A binder for this site on a Hymenobacter STAS domain-containing protein has to solve two chemical problems at once. It must cover exposed aromatic and aliphatic side chains, and it must accommodate the acids and bases around them, which are costly to pull out of water without a partner.

The target sequence is: MATTATFTVHASSQQTNAGLSLRGSCHSTSAARQLEQAVSELLAAGRPFIWVDCRYLLFLSWHGQRAVFNAHQQARQAGCTLYWCGFTPSVRGQLADTGLHLLLNLLPAGSYQGPTALLKEPLPAALHTRTFKQ

The starting antibody Fv is: VH: EVKLVESGEGLVKPGGSLKLSCAASGFTHNFLLMSWVRQTPEKRLDWVAYIYYKSDETYYADTVKGRFTISRDNARNTLYLQMSSLKSEDTAMYYCTRLGFKGFGGDFDVWGTGTTVTVSS VL: DIVMTQSQKFMSTSVGDRVSVTCKASQNIRNYVAWYQQKSGQSPKVVIYSASNRHSGVPDRFTGSGSGTDFTLTISNVQSEDLAEYFCHQYDTDPGTFGGGTKLEIK

Computed backbone of the complex, before any changes:
Amino acid sequence: MATTATFTVHASSQQTNAGLSLRGSCHSTSAARQLEQAVSELLAAGRPFIWVDCRYLLFLSWHGQRAVFNAHQQARQAGCTLYWCGFTPSVRGQLADTGLHLLLNLLPAGSYQGPTALLKEPLPAALHTRTFKQ
Amino acid sequence: EVKLVESGEGLVKPGGSLKLSCAASGFTHNFLLMSWVRQTPEKRLDWVAYIYYKSDETYYADTVKGRFTISRDNARNTLYLQMSSLKSEDTAMYYCTRLGFKGFGGDFDVWGTGTTVTVSS
Amino acid sequence: DIVMTQSQKFMSTSVGDRVSVTCKASQNIRNYVAWYQQKSGQSPKVVIYSASNRHSGVPDRFTGSGSGTDFTLTISNVQSEDLAEYFCHQYDTDPGTFGGGTKLEIK
């Protein structure tokens, strides 16, 4: 499995439109904290929705799934809906095995309505500089 | 009600080996991240290792890495801790634990009864 | 590793009183704190998680508070069955670490 792939979180926000793109493998407490912190920062602006691009997310360890659960709880407490768009079949399988898929708002990749800069492949090299040892 | 019962207690010389088992009962088909936590004679609690329900993710405390192996048999609802190269500082009561919220929480919401490991010359 | 400090090793109280057990983290751990109760001869049991949420079946007299670095477990209307040792635990940063414990004695 790609549990050693570098995990990166990319955020973009406009007035009411905000998003994240998750890439690589989230498999440490440090990586999990990055995801939770990115969501918390976007929530601070009082948004009704946050769009999460998941097309390039390869793996969620226990830490990763806990971070997704915590992000959902933070958003719910803030009155914000997270839309998780385009999970791979492998990651959807992970979420189904633990039941987390029943809690989340899952959408296909094509339903993403967040900032389109986050969908670019590849992202600029500066956006890939967050590396987490596991 | 989920219950965890450890076994495999022993008195072992330094450098020796011992395998602990943890039998789970009352399981309701929840997906679990299972763990070992130990309590020293001084009452200090130390986390030892985690294992994910698919056995594809294992995590170890630095003090036991390379010496201990956590494993599980989901068909038998059993968790194992294989200990080798034992040291006097490994002397403790060993608890089998489960994490809360079907494993999404970081708290230990079910603890076993404990089994004693003593390492002395 | 994050050090969790419970500065009071022993606390003495009477039935009906209010007592507070404190725990200080060596760095900001947000609200990722649990509290465990361990009665003599028994394994620990979780009473509080996420700093302030009571675990199922825990009496309302147990409340958790705090965030960041300073955390408190408060037991109001203390009962004789609350005689135990109480441990805090952080799970924000690997490895998860525990406080040294506070033994509550009931007079």

Binder residues carry the prefix H: for the heavy chain or L: for the light chain, target residues carry none, and numbering runs sequentially along each chain. All structures and outcomes here are computed, so every statement about binding is a prediction, not a measurement. Each variant is built on and compared with the template, the best design so far.

## Variant 1: a lysine in CDR-H2

H:K54Q replaces a lysine that forms a salt bridge with Asp97. The swap is predicted to be severely damaging, and the template stays. No reliable pose emerges. Glutamine can hydrogen-bond but has no charge, which suggests that Asp97 needs a positive partner here.

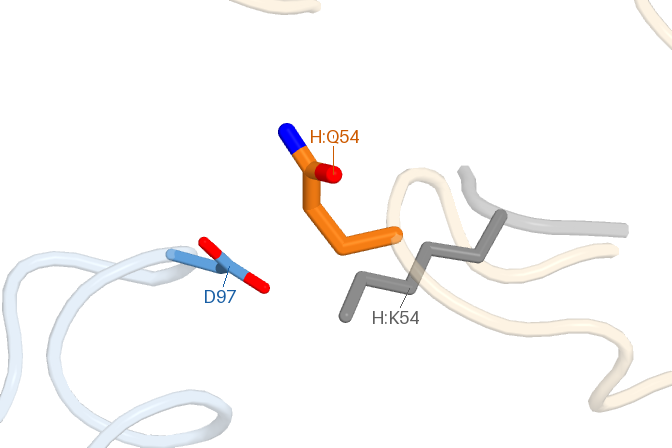
H:K54Q beside Asp97, with the old side chain in gray, the new one in orange and the target in blue. These views use one predicted model apiece and draw its polar contacts as dashes; the text goes by what most predictions agree on, which may be fewer bonds.

## Variant 2: three heavy-chain positions

In H:Y59W + H:L99F + H:F104D, the tyrosine rests on His63, the leucine has no steady contact, and the phenylalanine lies against Gln65, Phe69, Thr98 and Leu100. The result is a large predicted loss, so none is kept. The complex cannot be modelled with confidence. Putting a carboxylate on a largely nonpolar patch is a plausible cause, though the swaps cannot be separated.

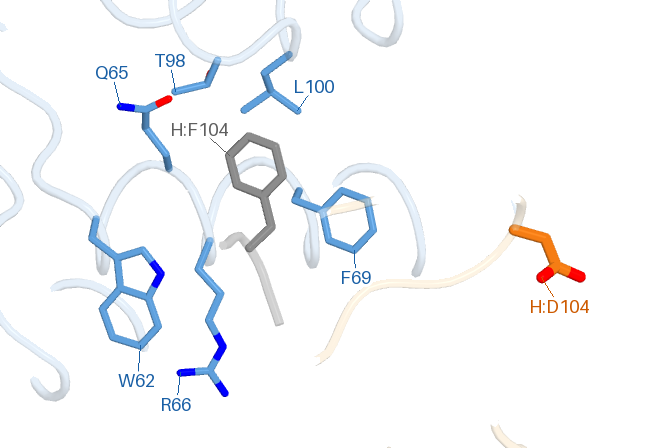
H:F104D, laid onto the template's pose, among Trp62, Gln65, Arg66, Phe69, Thr98 and Leu100.

## Variant 3: tyrosines and an aspartate

H:Y53K + H:Y59Q + L:Y32K + L:D94N alters both chains. The heavy-chain tyrosines touch Asp97 and His63, respectively. L:Tyr32 hydrogen-bonds to Glu36 and leans on Asn70, while L:Asp94 hydrogen-bonds to Thr29 and His63.

The set is predicted to be strongly damaging and is dropped. With no dependable pose to inspect, one can only suspect that three rings and a charge are too much to surrender together.

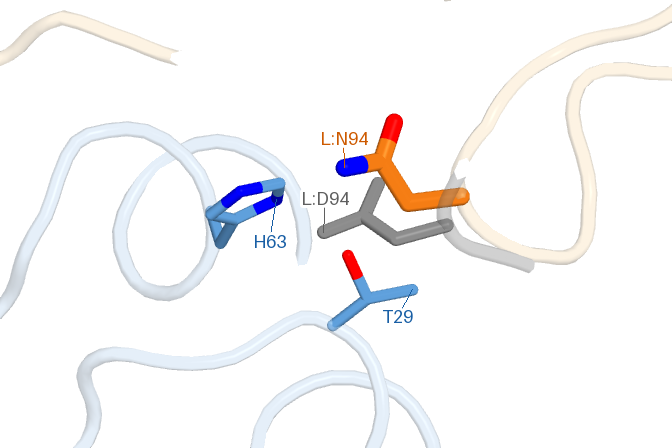
L:D94N next to Thr29 and His63.

## Variant 4: an isomer in CDR-H3

H:L99I moves a branch point in a residue with no steady target contact. It is predicted to be advantageous and becomes the template.

The isoleucine makes no steady contact either, but its surroundings change. H:Phe104 reaches Arg66, and the H:Gly105 backbone hydrogen-bonds to Trp62. Less helpfully, L:Arg30 nears the like-charged Arg66, H:Tyr59 leaves His63, and H:Phe101 leaves Phe69. The benefit is probably indirect, through the shape of the loop.

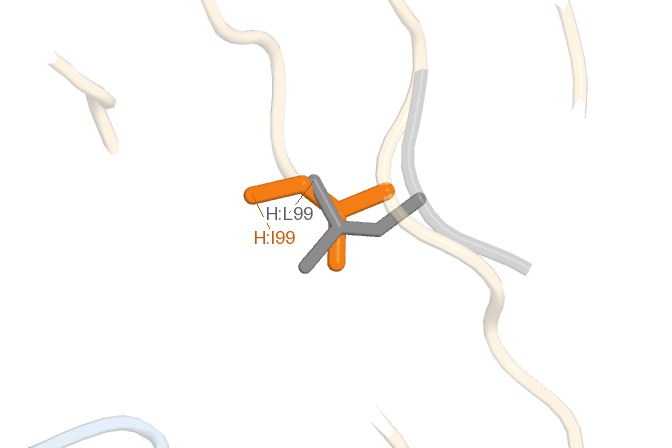
H:L99I, with the old binder laid onto the new pose and no target residue near enough to draw.

## Variant 5: a hydroxyl group

H:Y53F trims a tyrosine that, in the current template, has no steady hold on the target. The swap is predicted to be tolerated, with no real change, and is not carried forward. The phenylalanine settles against Asp97, but a plain ring presumably offers a carboxylate little.

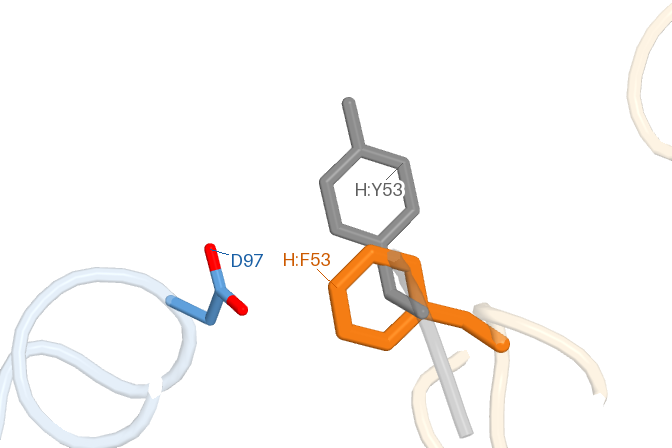
H:Y53F near Asp97.

## Variant 6: CDR-H2, H3 and L3

Next comes H:Y52E + H:F104G + L:Y91D + L:T93S. H:Tyr52 hydrogen-bonds to Gln65, and H:Phe104 now contacts Trp62, Gln65, Arg66, Phe69, Thr98 and Leu100. The L:Tyr91 backbone bonds to Arg66, while L:Thr93 only grazes Thr29 and Arg33.

A large predicted loss leaves the template in place. No convincing pose is found. Deleting the widely connected phenylalanine ring is the likeliest cause, but the result gives no verdict on any single swap.

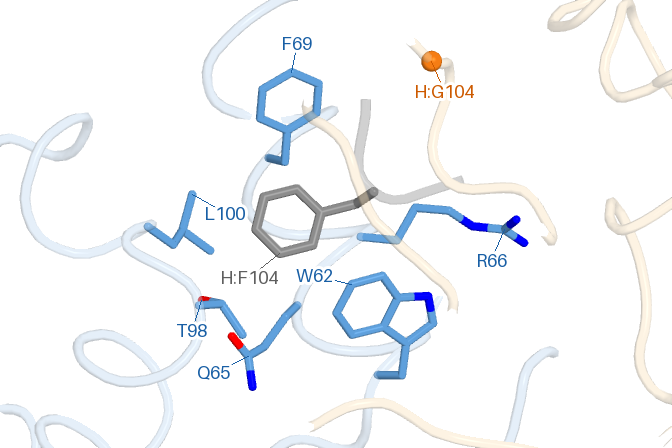
H:F104G, laid onto the template's pose, with Trp62, Gln65, Arg66, Phe69, Thr98 and Leu100.

## Variant 7: an amide in CDR-H3

H:I99Q makes a polar residue of the isoleucine, which has no steady contact. This is predicted to be highly damaging, and the isoleucine stays. The glutamine merely brushes Trp62, which does not explain the loss. Perhaps the amide lacks a good partner in these surroundings.

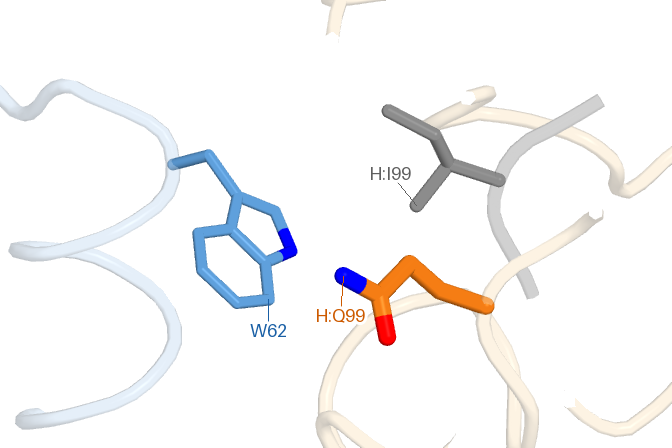
H:I99Q beside Trp62.

## Variant 8: charges on both chains

H:K54R + H:E57Y + H:I99Q + L:Y91D combines two new swaps with two already seen. H:Lys54 pairs with Asp97, H:Glu57 touches Phe59, H:Ile99 has no steady contact, and L:Tyr91 bonds to Arg66 through its backbone. Together they give a predicted gain, and all four enter the template.

H:Arg54 preserves the salt bridge, and H:Tyr57 lies against His27 and Phe59. L:Asp91 keeps the backbone bond, adds another to His63, and forms a salt bridge with Arg66. The H:Phe104 backbone also bonds to Arg66, although H:Gly105 and L:Asp92 each lose a backbone bond.

Better charge pairing and aromatic packing may share the credit. H:Gln99 still only brushes Trp62, so its earlier cost is either outweighed or dependent on context.

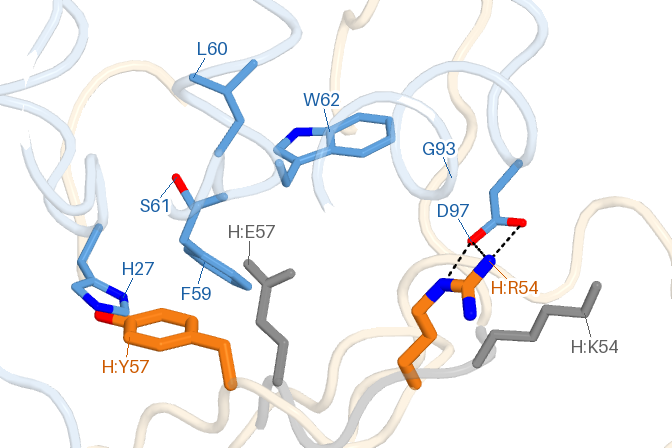
H:E57Y + H:K54R with His27, Phe59, Leu60, Ser61, Trp62, Gly93 and Asp97.

## Variant 9: CDR-H1 and H3

In H:N30G + H:Q99N + H:K102E + H:F104G, the asparagine and lysine have no steady contacts, the glutamine skims Trp62, and the phenylalanine spans Trp62, Gln65, Arg66, Phe69 and Thr98. The prediction is a heavy loss, and the variant is discarded. Its pose is too uncertain to read. Suspicion again falls on the missing ring, though the other swaps could contribute.

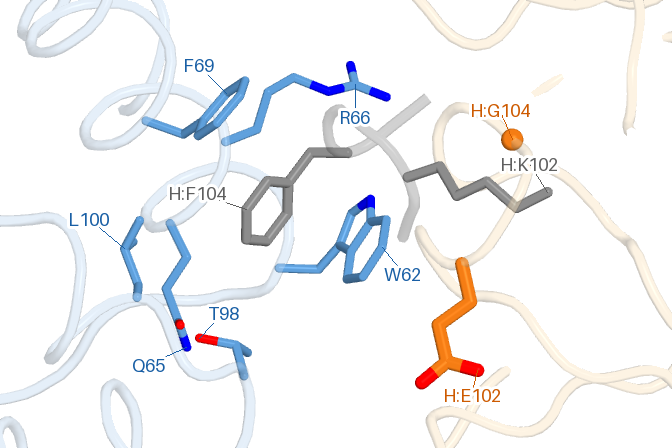
H:F104G + H:K102E, laid onto the template's pose, with Trp62, Gln65, Arg66, Phe69, Thr98 and Leu100.

## Variant 10: the start of CDR-H2

H:Y50D exchanges a tyrosine in marginal contact with His63 for a small acid. The swap is predicted to be advantageous and is kept.

The aspartate has no steady target contact. Instead, H:Leu32 meets Trp62, H:Tyr52 meets Phe59, and H:Arg54 meets Gly93, while H:Asp56 leaves Phe59. Removing bulk may let the neighbouring residues seat more closely.

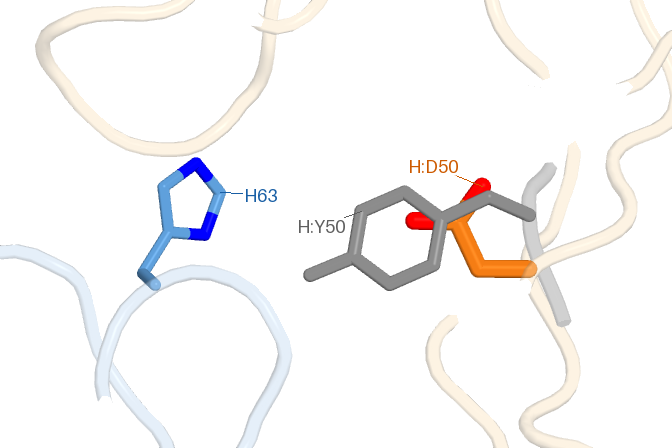
H:Y50D near His63.

## Variant 11: a ring in CDR-L1

L:Y32H changes a tyrosine that lies along Arg66 and hydrogen-bonds to Asn70. A large predicted loss follows, so tyrosine remains. Histidine still touches Arg66 and even hydrogen-bonds to it, and H:Phe101 picks up Thr98, but the Asn70 bond is gone. Tyrosine's longer reach and broader ring probably matter here.

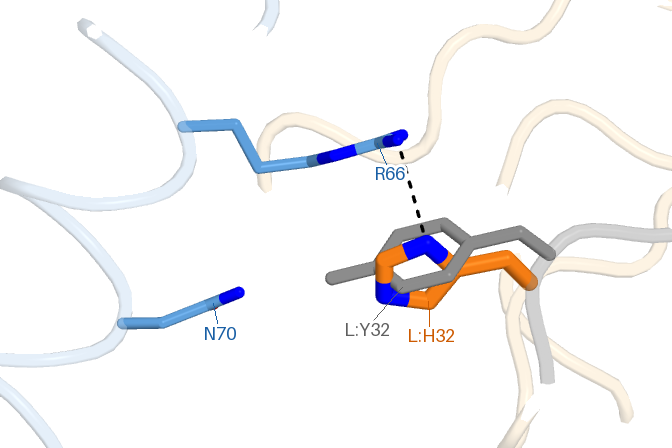
L:Y32H with Arg66 and Asn70.

## Variant 12: neighbouring tyrosines and an isoleucine

In H:Y52E + H:Y53H + L:I29V, H:Tyr52 contacts Phe59, Trp62 and Gln94 and hydrogen-bonds to Gln65. H:Tyr53 hardly reaches Asp97, and L:Ile29 has no steady contact. The combination is predicted to be advantageous and becomes the template.

H:Glu52 sits against Phe59 and Ser61 and hydrogen-bonds to the Trp62 backbone. H:His53 hydrogen-bonds to Asp97, while L:Val29 has no steady contact. H:Asp56 regains Phe59, though H:Arg54 loses some packing and H:Tyr59 loses a bond to His27. The new hydrogen bonds plausibly outweigh these costs, but no swap is isolated.

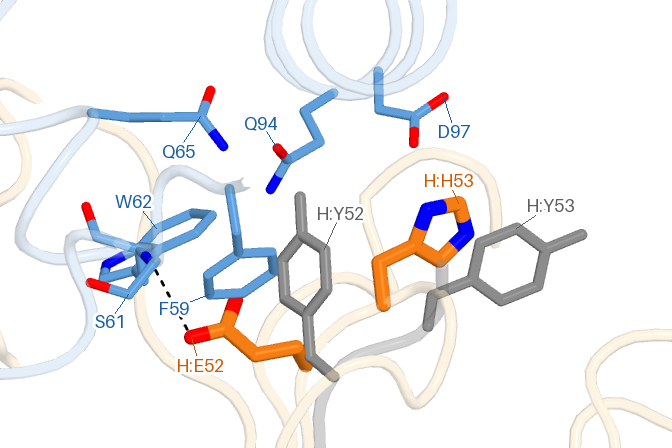
H:Y52E + H:Y53H with Phe59, Ser61, Trp62, Gln65, Gln94 and Asp97.

## Variant 13: the base of CDR-H3

H:D109L replaces an aspartate that has no steady target contact. It is predicted to be severely damaging and is not adopted.

Leucine makes no steady contact either. H:Leu32 loses Asp97 and Thr98, and H:Arg54 loses its packing on Gly93, while new contacts include a salt bridge from H:Asp107 to Arg66. These exchanges do not clearly explain the result, but the aspartate may support the loop's shape.

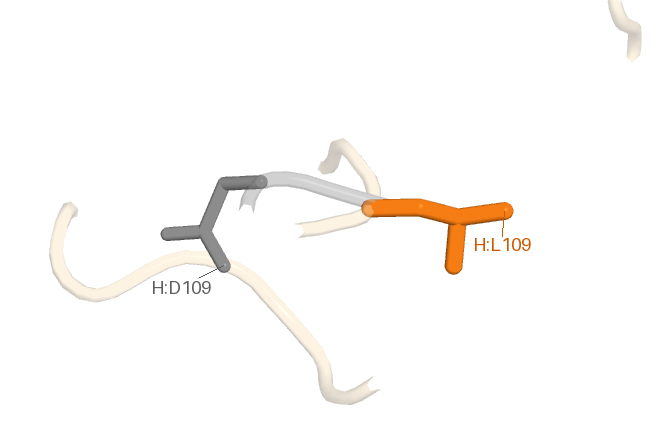
H:D109L, with the old binder laid onto the new pose and no target residue near enough to draw.

## Variant 14: one methylene

H:E52D shortens the glutamate that touches Phe59 and Ser61 and bonds to the Trp62 backbone. The outcome is a predicted loss, and glutamate stays. Aspartate holds none of those contacts, and H:Gln99 loses the hydrogen bond and packing it has by now established with Trp62. H:Tyr57 gains Ser61. Since the charge is unchanged, reach appears to be what counts.

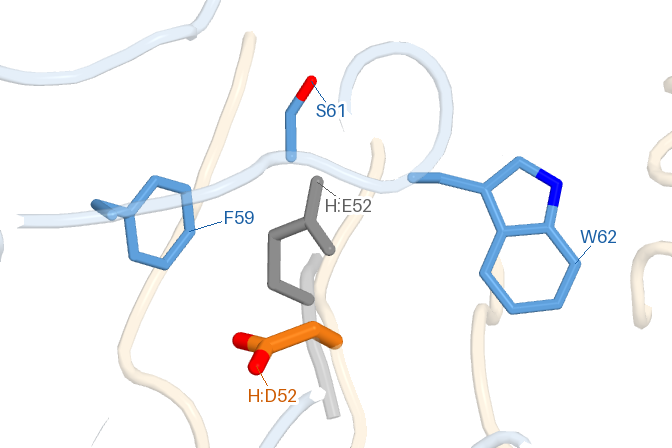
H:E52D with Phe59, Ser61 and Trp62.

## Variant 15: a glycine in CDR-H3

H:G100L adds a side chain where glycine just grazes Trp62. The swap is predicted to be strongly damaging, leaving the template as it is.

Leucine does no more than graze Trp62 too, and the pose shifts. H:Phe101 gains Gln65 and Arg66, but H:Leu32, H:Glu52 and H:Arg54 lose packing on Asp97, Phe59 and Gly93, respectively. The loop probably needs glycine's small size or backbone freedom.

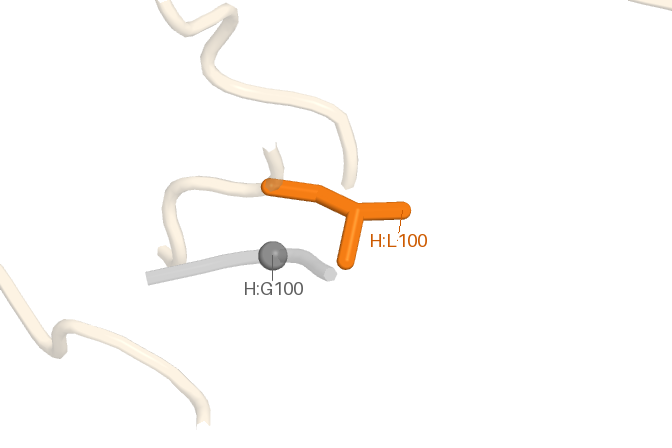
H:G100L, with no target residue near enough to draw.

## Variant 16: rearranged aromatics

H:Y57F + H:F104G + H:G105F removes a hydroxyl and moves a ring one position along CDR-H3. H:Tyr57 rests on His27 and Phe59, H:Phe104 covers its broad patch, and H:Gly105 lightly touches Arg66. This brings a large predicted loss, and the template is retained.

H:Phe57 keeps both contacts and adds Thr3. H:Phe105 reaches Trp62, Arg66 and Phe69 but not Gln65, Thr98 or Leu100. H:Gly104 holds nothing steadily, and H:Leu32 loses Trp62, Asp97 and Thr98. The relocated ring seems an incomplete substitute, although the swaps are not tested separately.

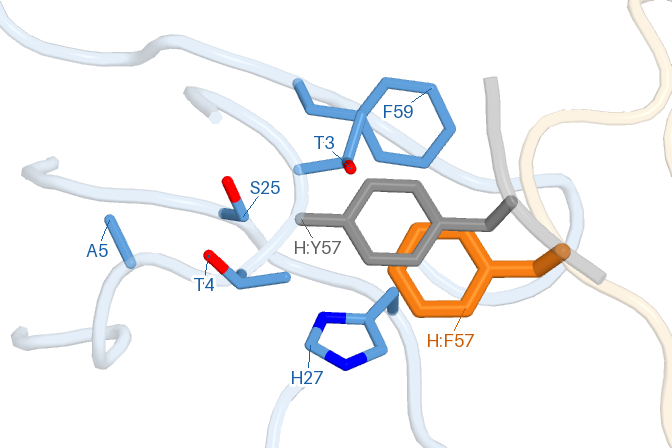
H:Y57F with Thr3, Thr4, Ala5, Ser25, His27 and Phe59.

## What the target asks of a binder

The best design is variant 12, which has a confidently modelled interface and a large predicted gain over the start. Its net swaps are H:Y50D + H:Y52E + H:Y53H + H:K54R + H:E57Y + H:L99Q + L:I29V + L:Y91D.

Its sequence is: VH: EVKLVESGEGLVKPGGSLKLSCAASGFTHNFLLMSWVRQTPEKRLDWVADIEHRSDYTYYADTVKGRFTISRDNARNTLYLQMSSLKSEDTAMYYCTRQGFKGFGGDFDVWGTGTTVTVSS VL: DIVMTQSQKFMSTSVGDRVSVTCKASQNVRNYVAWYQQKSGQSPKVVIYSASNRHSGVPDRFTGSGSGTDFTLTISNVQSEDLAEYFCHQDDTDPGTFGGGTKLEIK

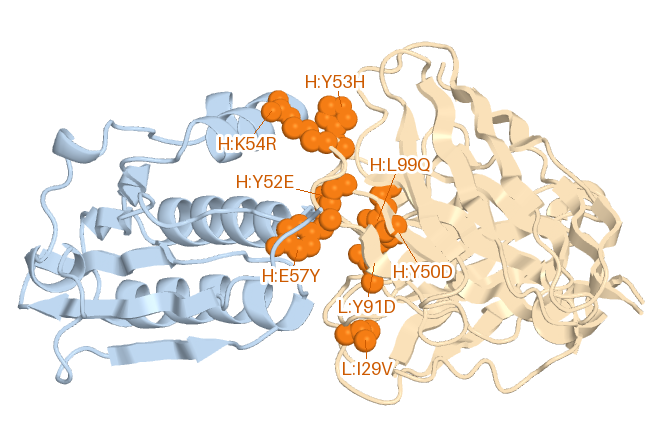
The final complex, with the target in pale blue, the binder in pale orange and the side chains that differ from the start as orange spheres.

The predictions favor an aromatic anchor at H:104, covering Trp62, Gln65, Arg66, Phe69, Thr98 and Leu100. Every variant that removes it fares much worse, though always with other swaps present. H:Leu32, H:Leu33, H:Gln99 and H:Phe101 complete the packing around Trp62, and H:Tyr57 covers His27 and Phe59.

Around that core, the models favor matched polar partners. Asp97 takes a positive residue at H:54 and accepts a hydrogen bond from H:His53, while the Trp62 backbone suits the reach of H:Glu52. On the light chain, L:Asp91 pairs with Arg66, L:Asp92 with Arg33, and L:Arg30 with Glu36. L:Tyr32 links Arg66 and Asn70, and L:Asp94 holds Thr29.

Away from direct contact, the predictions prefer aspartate to tyrosine at H:50 and show that H:99 must be judged together with its accompanying swaps. They argue against neutralizing H:54, shortening H:Glu52 or L:Tyr32, and putting leucine in place of H:Gly100 or H:Asp109.